Interviewer: The starting design is an antibody Fv against the molybdopterin synthase sulfur carrier subunit from Gammaproteobacteria.

The target is: MTIKVKYFASLQESFGRAEESVELENDITTVAELWQRLTGKDSGLPDNVLTAINMEYVKADARIKDGDEVAFFPPVTGG

The starting design is: VH: QVQLVQSGAEVKKPGASVKVSCKASGYTSTVNFNHWVRQAPGQGLEWMGYIFSDYDLIKYNEKFKGKATMTSDTSASTAYMELSSLRSDDTAVYYCARLGSSSPGFAYWGQGTTVTVSS VL: DIVMTQSPSTLSASVGDRVTITCKASQSVEDFLAWYQQKPGKAPKLLISDATKLQSGVPSRFSGSGSGTEFTLTISSLQPDDFATYFCQQISISLNTFGQGTKLEIK

The two are predicted to dock like this:
Amino acid sequence: MTIKVKYFASLQESFGRAEESVELENDITTVAELWQRLTGKDSGLPDNVLTAINMEYVKADARIKDGDEVAFFPPVTGG
Amino acid sequence: QVQLVQSGAEVKKPGASVKVSCKASGYTSTVNFNHWVRQAPGQGLEWMGYIFSDYDLIKYNEKFKGKATMTSDTSASTAYMELSSLRSDDTAVYYCARLGSSSPGFAYWGQGTTVTVSS
Amino acid sequence: DIVMTQSPSTLSASVGDRVTITCKASQSVEDFLAWYQQKPGKAPKLLISDATKLQSGVPSRFSGSGSGTEFTLTISSLQPDDFATYFCQQISISLNTFGQGTKLEIK
């Protein structure tokens, strides 16, 4: 399946781009699995990273469909 | 501590404009969602929109498009909202608000800015 | 657009009472719902996020429940500090709609 990924704030710098189109294997079905694919690491989605599919907040176990737009936001609080 | 400090109360005539500021302190990052919420006298809360600093992400509640303009100065840790073509029904308290950690709830609020529009 | 409808609009109760405030969404918001307390002349205070997550410093007598379209804020034993107006809020990146509020008054 093909999806669009958007990165905001410091994540744009970490990933080196504001957005990308991603082709996913059939066994990648959740936001958490997508994050692992994008980072190349075994660690899951950090609790303080907010995620949206098609501009609606979602949880890490939310399922991704072909044509979805997934957005990641880094931690935004001080202290 | 995290604080949001807003500019002082304003009294305006119909047709004028007003610019409300919201300065954040106690944050380790200058980049944040800056939400604005309106409360007319004796009424409930209305979400007006937000600006996400430096990343050209601005969302307005459709009700306030053309009425409100949201901007930010990241180097001063300050968000602004300008209201144009003021009418008497724009009389309200205007709050800025920001998210808390790991949750989209509005954990931090400014003290509110009262804008009074009267002839 | 999502409409958030609270009930009741006004609630009279006594110290020690168990009170329940309901919030209904016009379409599913999953658990992306917050509850706020507001006292006259003050900014709202976040009580609960994600429908059930009690915020730091909020007394444990406050609890939230529900998902989808129906949500409840419960105060298990009402205290004098709890007389205020309460708002629910649907939260998303694109639209953040508040309920109309529930005023909790001393009987």

How does it sit?

Designer: All structures and outcomes here are computed predictions, untested by experiment. H: and L: mark the binder's heavy and light chains, target residues have no prefix, and numbering is sequential along each chain.

H:F33, H:F52 and H:L57 cover an aromatic patch formed by F8 and F73. H:P104, L:F32, L:I91 and L:I93 surround Y57, while L:D31 and L:D50 form salt bridges with K59.

Interviewer: The first trial combines H:F52→T, H:Y55→D, H:L99→T and L:S92→R. Summarise the consequence for binding.

Designer: H:F52 lies against F8 and F73, and H:Y55 against A9 and Q12; the other two only graze the target. Predicted binding is about unaltered, so the start remains the working design. H:T52 and H:D55 hold no stable contact, but H:V31 gains F8 and L:I93 gains E56, perhaps compensating.

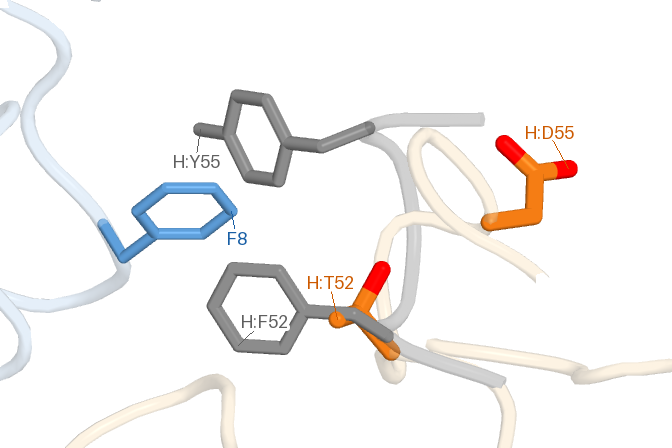
H:Y55→D and H:F52→T near F8, with the old binder overlaid on the new pose, old side chains gray, new ones orange and target residues blue. The close-ups each come from a single predicted structure, whose polar contacts are dashed; some don't hold up in repeat predictions, and the text doesn't count them.

Interviewer: Is binding enhanced by H:F33→Y, H:Y55→F, H:S101→P and L:D31→N?

Designer: H:F33 touches F73, H:Y55 touches A9 and Q12, L:D31 pairs with K59, and H:S101 has no firm partner. No, predicted binding is greatly diminished. The variant has no reliable placement. Losing a charge or stiffening a loop could contribute, but neither is isolated.

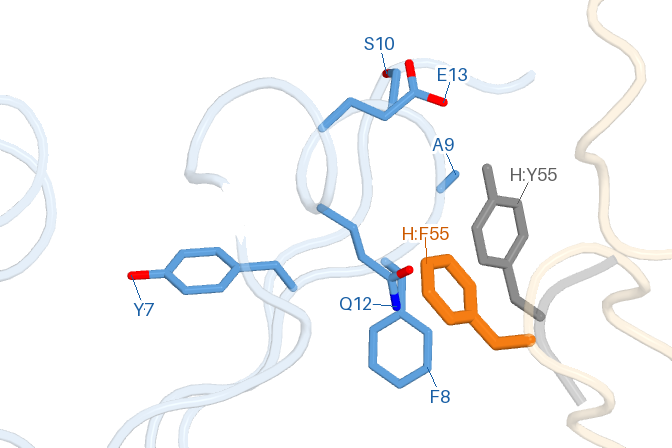
H:Y55→F overlaid on the earlier pose, near F8, A9 and Q12.

Interviewer: Explain what H:Y55→G, H:S101→D and L:F32→V do to binding.

Designer: H:Y55 meets A9 and Q12, H:S101 is free, and L:F32 spans Y57, V58 and K59. The substitutions leave modelled binding about unchanged and are not kept. The glycine loses contact and the valine retains only Y57. Possibly offsetting this, H:D101 reaches T77 and L:I93 forms a backbone hydrogen bond with M55.

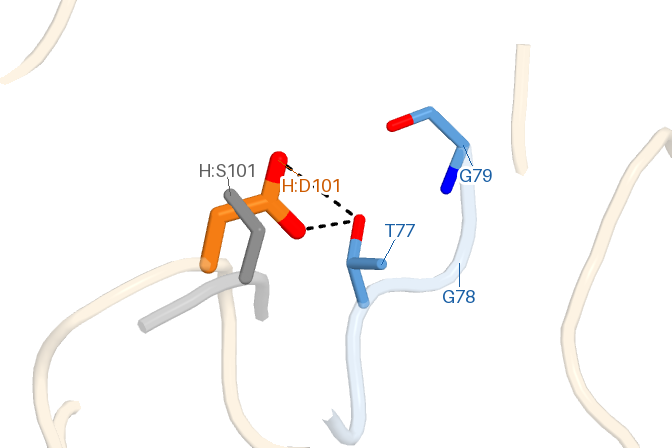
H:S101→D beside T77, G78 and G79.

Interviewer: Sum up the effect of H:S102→R with L:F32→P.

Designer: H:S102 brushes D47, N48 and L50, while L:F32 covers Y57 through K59. Predicted binding is sharply reduced, with no dependable pose. Since valine is tolerated at L:32 in the previous trial, proline's backbone constraint or arginine's bulk seems a likelier cause than losing the ring.

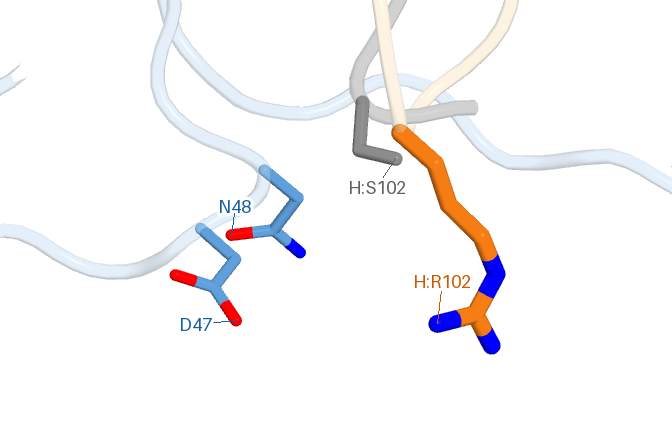
H:S102→R beside D47 and N48.

Interviewer: Do H:F52→W, H:S102→L, H:P104→G and L:I93→R enhance binding?

Designer: H:F52 contacts F8 and F73, H:S102 skims the N48 region, H:P104 rests on Y57, and L:I93 meets M55, Y57 and F73. No, computed binding is much diminished, and the placement is uncertain. Putting a charge into the hydrophobic site of L:I93 is one plausible cause.

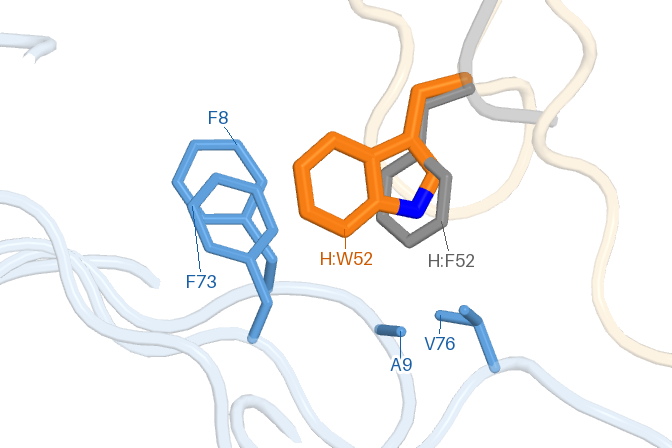
H:F52→W overlaid on the earlier pose, with F8, A9, F73 and V76.

Interviewer: What do H:L57→F and L:S92→K do?

Designer: H:L57 sits against F8 and F73; L:S92 lightly touches E56 and Y57. The pair severely impairs predicted binding, leaving no trustworthy pose. The first trial tolerates a long, positive side chain at L:92, so I suspect crowding by the phenylalanine.

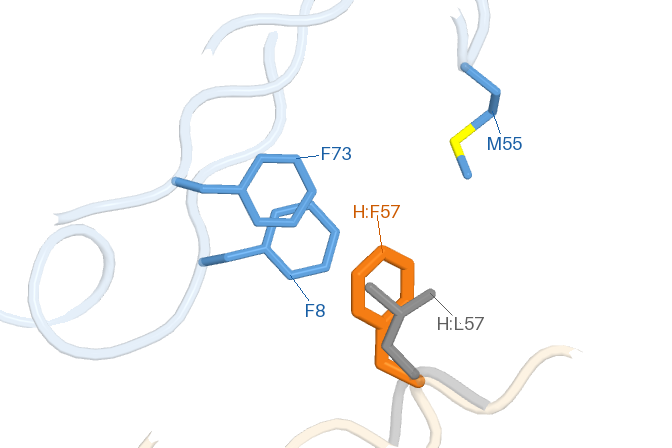
H:L57→F overlaid on the earlier pose, with F8, M55 and F73.

Interviewer: Summarise the result of H:S101→T, L:D31→Q, L:F32→Y and L:S92→V.

Designer: H:S101 is unengaged, L:D31 pairs with K59, L:F32 lies along Y57 through K59, and L:S92 grazes E56 and Y57. Expected binding is greatly reduced, without a credible pose. As in the second trial, an acid facing K59 disappears, suggesting that this salt bridge matters.

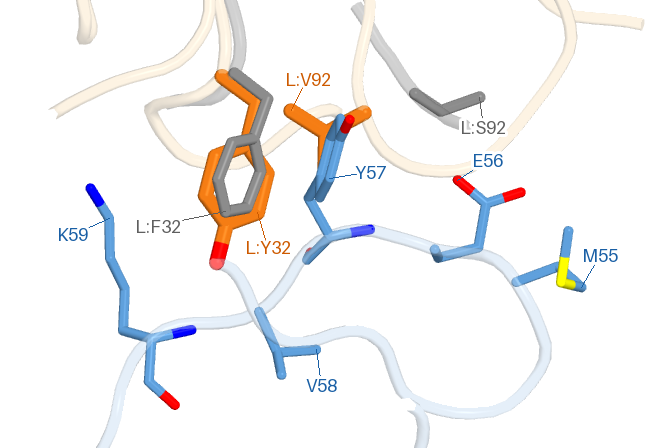
L:F32→Y and L:S92→V overlaid on the earlier pose, along M55 through K59.

Interviewer: Is binding enhanced by H:D56→E with L:I93→L?

Designer: H:D56 has no lasting contact, and L:I93 touches M55, Y57 and F73. Yes, predicted binding is enhanced, and this becomes the working design. H:E56 meets F8 and hydrogen-bonds to Q12 and the A9 backbone, though H:Y55 loses A9. L:L93 adds A52. Glutamate's extra methylene probably supplies reach, and leucine's different branching may fit better; either could drive the gain.

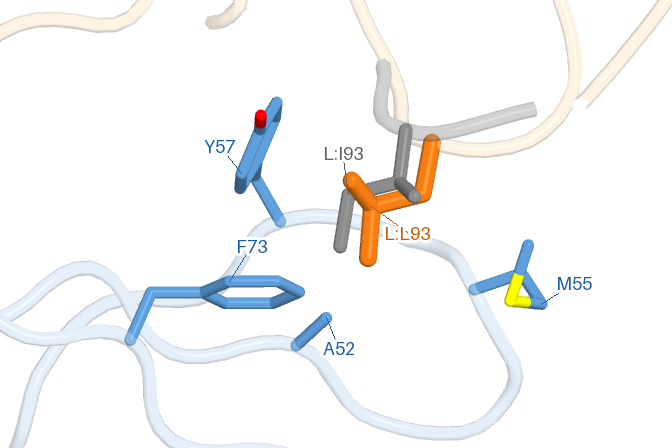
L:I93→L among A52, M55, Y57 and F73.

Interviewer: Explain the effect of H:E56→W and L:S92→F.

Designer: H:E56 holds F8, A9 and Q12, while L:S92 only skirts E56 and Y57. The substitutions strongly impair modelled binding, and no clear pose emerges. Tryptophan cannot accept hydrogen bonds as glutamate does, and either ring may be too large.

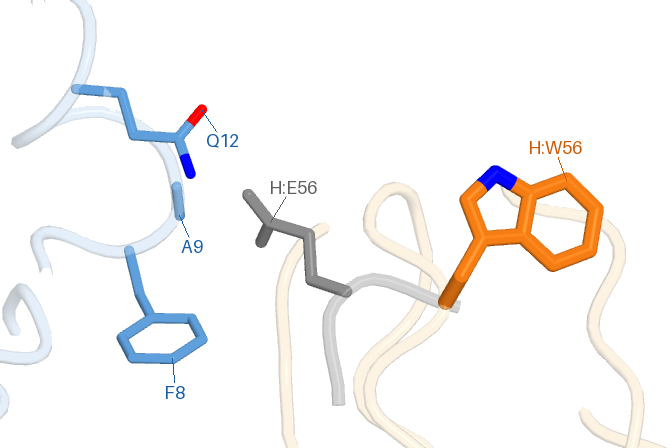
H:E56→W overlaid on the earlier pose, near F8, A9 and Q12.

Interviewer: What is the consequence of H:T28→N, H:S101→H and L:I91→V?

Designer: In the working design, H:T28 brushes the target's tail, T77 through G79, H:S101 touches T77, and L:I91 touches Y57. Predicted binding is essentially unaltered, so none is kept. Histidine meets N48 instead, valine scarcely reaches Y57, and several tail contacts vanish. The contacts do not explain why this costs so little.

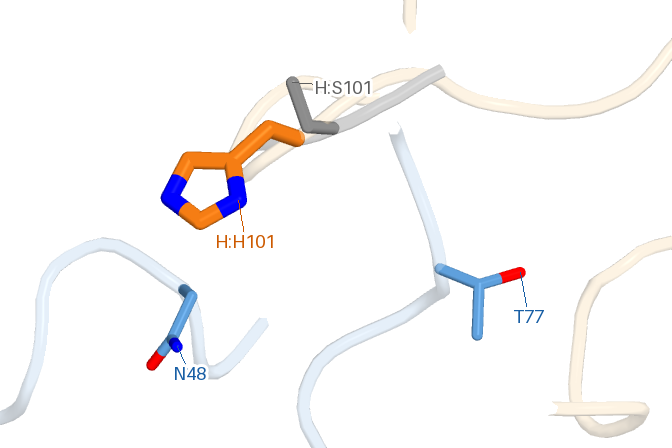
H:S101→H with N48 and T77.

Interviewer: Does H:F52→Y with L:S92→I enhance binding?

Designer: H:F52 now contacts F8, A9 and F73; L:S92 remains at the edge of E56 and Y57. No, computed binding is diminished. Tyrosine keeps the same partners, isoleucine makes only glancing contact, and L:S94 gains a backbone bond with M55. No lost contact accounts for the decline, though burying a hydroxyl might be costly.

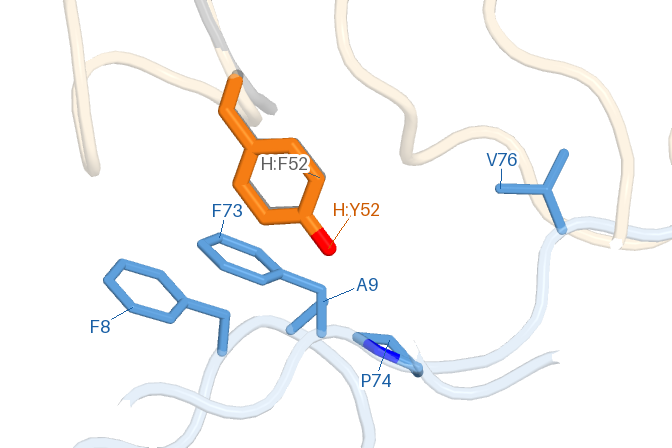
H:F52→Y near F8, A9, F73, P74 and V76.

Interviewer: Explain what H:F52→W, L:F32→T and L:S94→T do.

Designer: H:F52 has those same three partners, L:F32 spans Y57 through K59, and L:S94 hydrogen-bonds to E56. The set impairs predicted binding. Tryptophan adds P74 and V76, but L:T32 keeps only Y57, and L:T94 trades its hydrogen bond for contact with M55. The larger ring may fit poorly or simply fail to offset those losses.

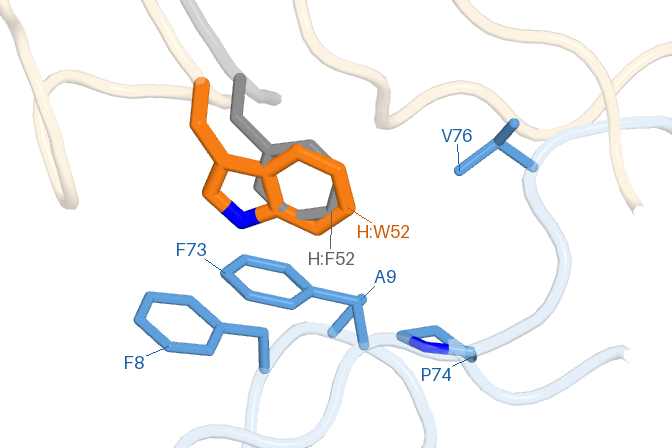
H:F52→W near F8, A9, F73, P74 and V76.

Interviewer: Summarise the consequence of H:S101→D, H:S102→G and L:I91→L.

Designer: H:S101 rests on T77, H:S102 grazes D47 and N48, and L:I91 meets Y57. Predicted binding is enhanced, and all three enter the working design. Their partners change little, while H:T28 gains a hydrogen bond to the T77 backbone and L:S94 loses its bond to E56. Glycine may let the loop settle better, but no substitution can take sole credit.

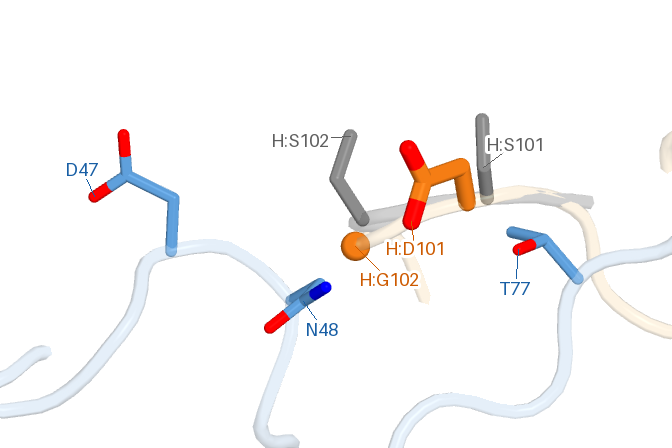
H:S101→D and H:S102→G with D47, N48 and T77.

Interviewer: Is binding enhanced by H:D101→L and L:L93→F?

Designer: H:D101 touches T77, and L:L93 nestles among A52, M55, Y57 and F73, with a backbone bond to M55. No, expected binding is greatly diminished. H:L101 shifts to N48. L:F93 keeps those neighbours and adds E56 but loses the backbone bond, and L:L91 loses Y57. The ring may be wedging the loop out of position.

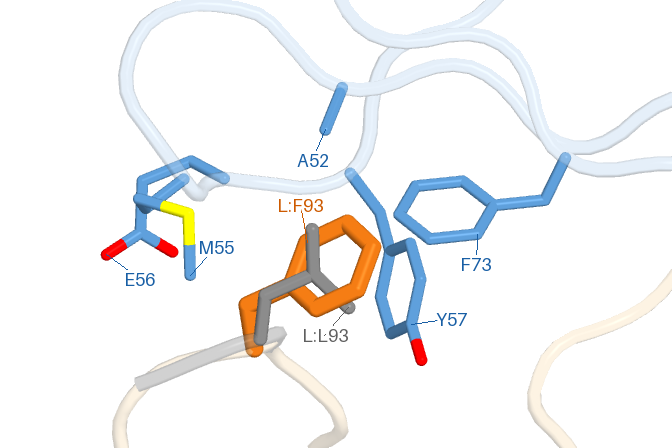
L:L93→F among A52, M55, E56, Y57 and F73.

Interviewer: What do H:V31→D, H:N32→D, H:G105→A and L:F32→V do to binding?

Designer: H:V31 touches A9, H:N32 touches V76, H:G105 has no stable partner, and L:F32 covers Y57 through K59. They enhance modelled binding and are carried forward. The aspartates keep the same partners, alanine stays free, and valine retains only Y57. H:L57 loses F73, but H:Y27 now meets V76 and H:T28 hydrogen-bonds to that residue's backbone. The gain may come indirectly, from seating this loop better on the tail.

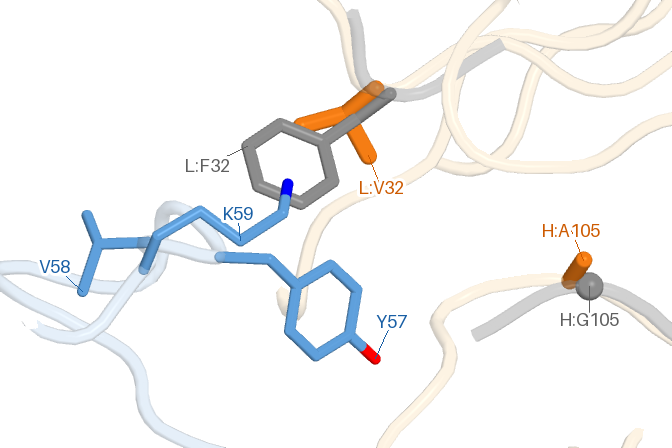
L:F32→V and H:G105→A with Y57, V58 and K59.

Interviewer: Sum up the effect of H:D31→V, H:D32→N and H:D101→S.

Designer: H:D31 contacts A9 and H:D32 contacts V76. H:D101 now lies against P75 and T77, hydrogen-bonding to the V76 and T77 backbones and the T77 side chain. Predicted binding is reduced. Serine merely brushes N48 and V76, valine loosens from A9, and asparagine keeps V76, while H:T28 loses its bonds there. The aspartates as a group appear to help secure the tail.

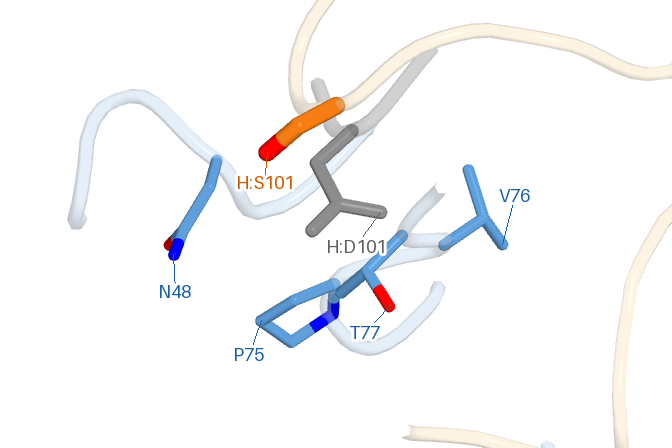
H:D101→S near N48, P75, V76 and T77.

Interviewer: Do H:D32→N, H:Y55→G, H:D101→S and L:V32→F enhance binding?

Designer: H:D32 touches V76, H:Y55 is now free, H:D101 grips P75 through T77, and L:V32 meets Y57. No, computed binding is diminished. Phenylalanine regains V58 and K59, but the hydrogen bonds from H:101 and H:T28 to the tail disappear again. Both this trial and the preceding one remove H:D32 and H:D101, which implicates that pair without separating them.

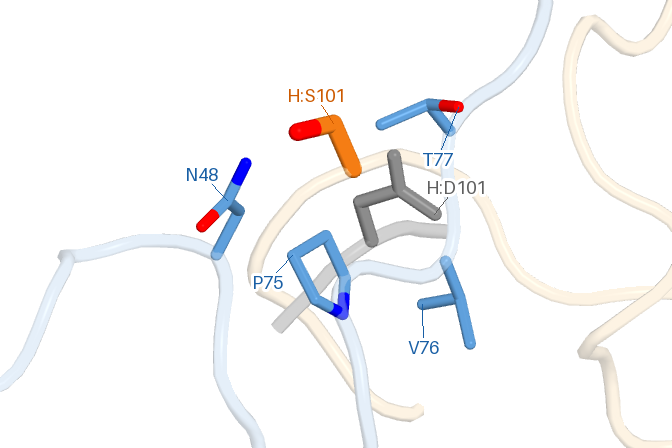
H:D101→S with N48, P75, V76 and T77.

Interviewer: Which design is best overall?

Designer: The working design from the fifteenth trial, with a confidently modelled interface and far better predicted binding than the start. It carries H:V31→D, H:N32→D, H:D56→E, H:S101→D, H:S102→G, H:G105→A, L:F32→V, L:I91→L and L:I93→L.

Its sequence is: VH: QVQLVQSGAEVKKPGASVKVSCKASGYTSTDDFNHWVRQAPGQGLEWMGYIFSDYELIKYNEKFKGKATMTSDTSASTAYMELSSLRSDDTAVYYCARLGDGSPAFAYWGQGTTVTVSS VL: DIVMTQSPSTLSASVGDRVTITCKASQSVEDVLAWYQQKPGKAPKLLISDATKLQSGVPSRFSGSGSGTEFTLTISSLQPDDFATYFCQQLSLSLNTFGQGTKLEIK

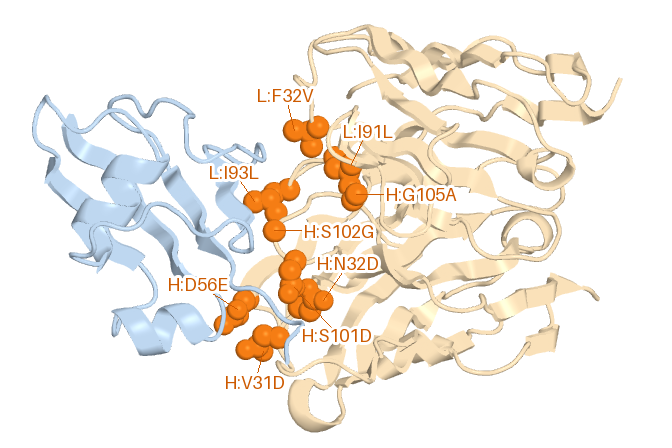
The final complex, with the target pale blue, the binder pale orange and side chains that differ from the start as orange spheres.

Interviewer: What does this target want from a binder?

Designer: The predictions favor a closely fitted hydrophobic centre: phenylalanines at H:33 and H:52 over the F8 and F73 patch, leucine at L:93 among A52, M55, Y57 and F73, and H:P104 and L:L91 against Y57. Valine suffices at L:32.

Around that centre, they favor acidic side chains: L:D31 and L:D50 for K59, H:E56 for the A9 backbone, and H:D101, alongside H:D32, for the tail. Backbone hydrogen bonds complete the fit, from H:T28 and H:S29 to V76, H:G102 to N48, and L:L93 to M55.

They disfavor variants with larger aromatics at H:52, H:56 or H:57, arginine or phenylalanine at L:93, bulk at H:102, or a neutral residue at L:31. Because every trial combines substitutions, these preferences are firmer for the combinations than for any single position.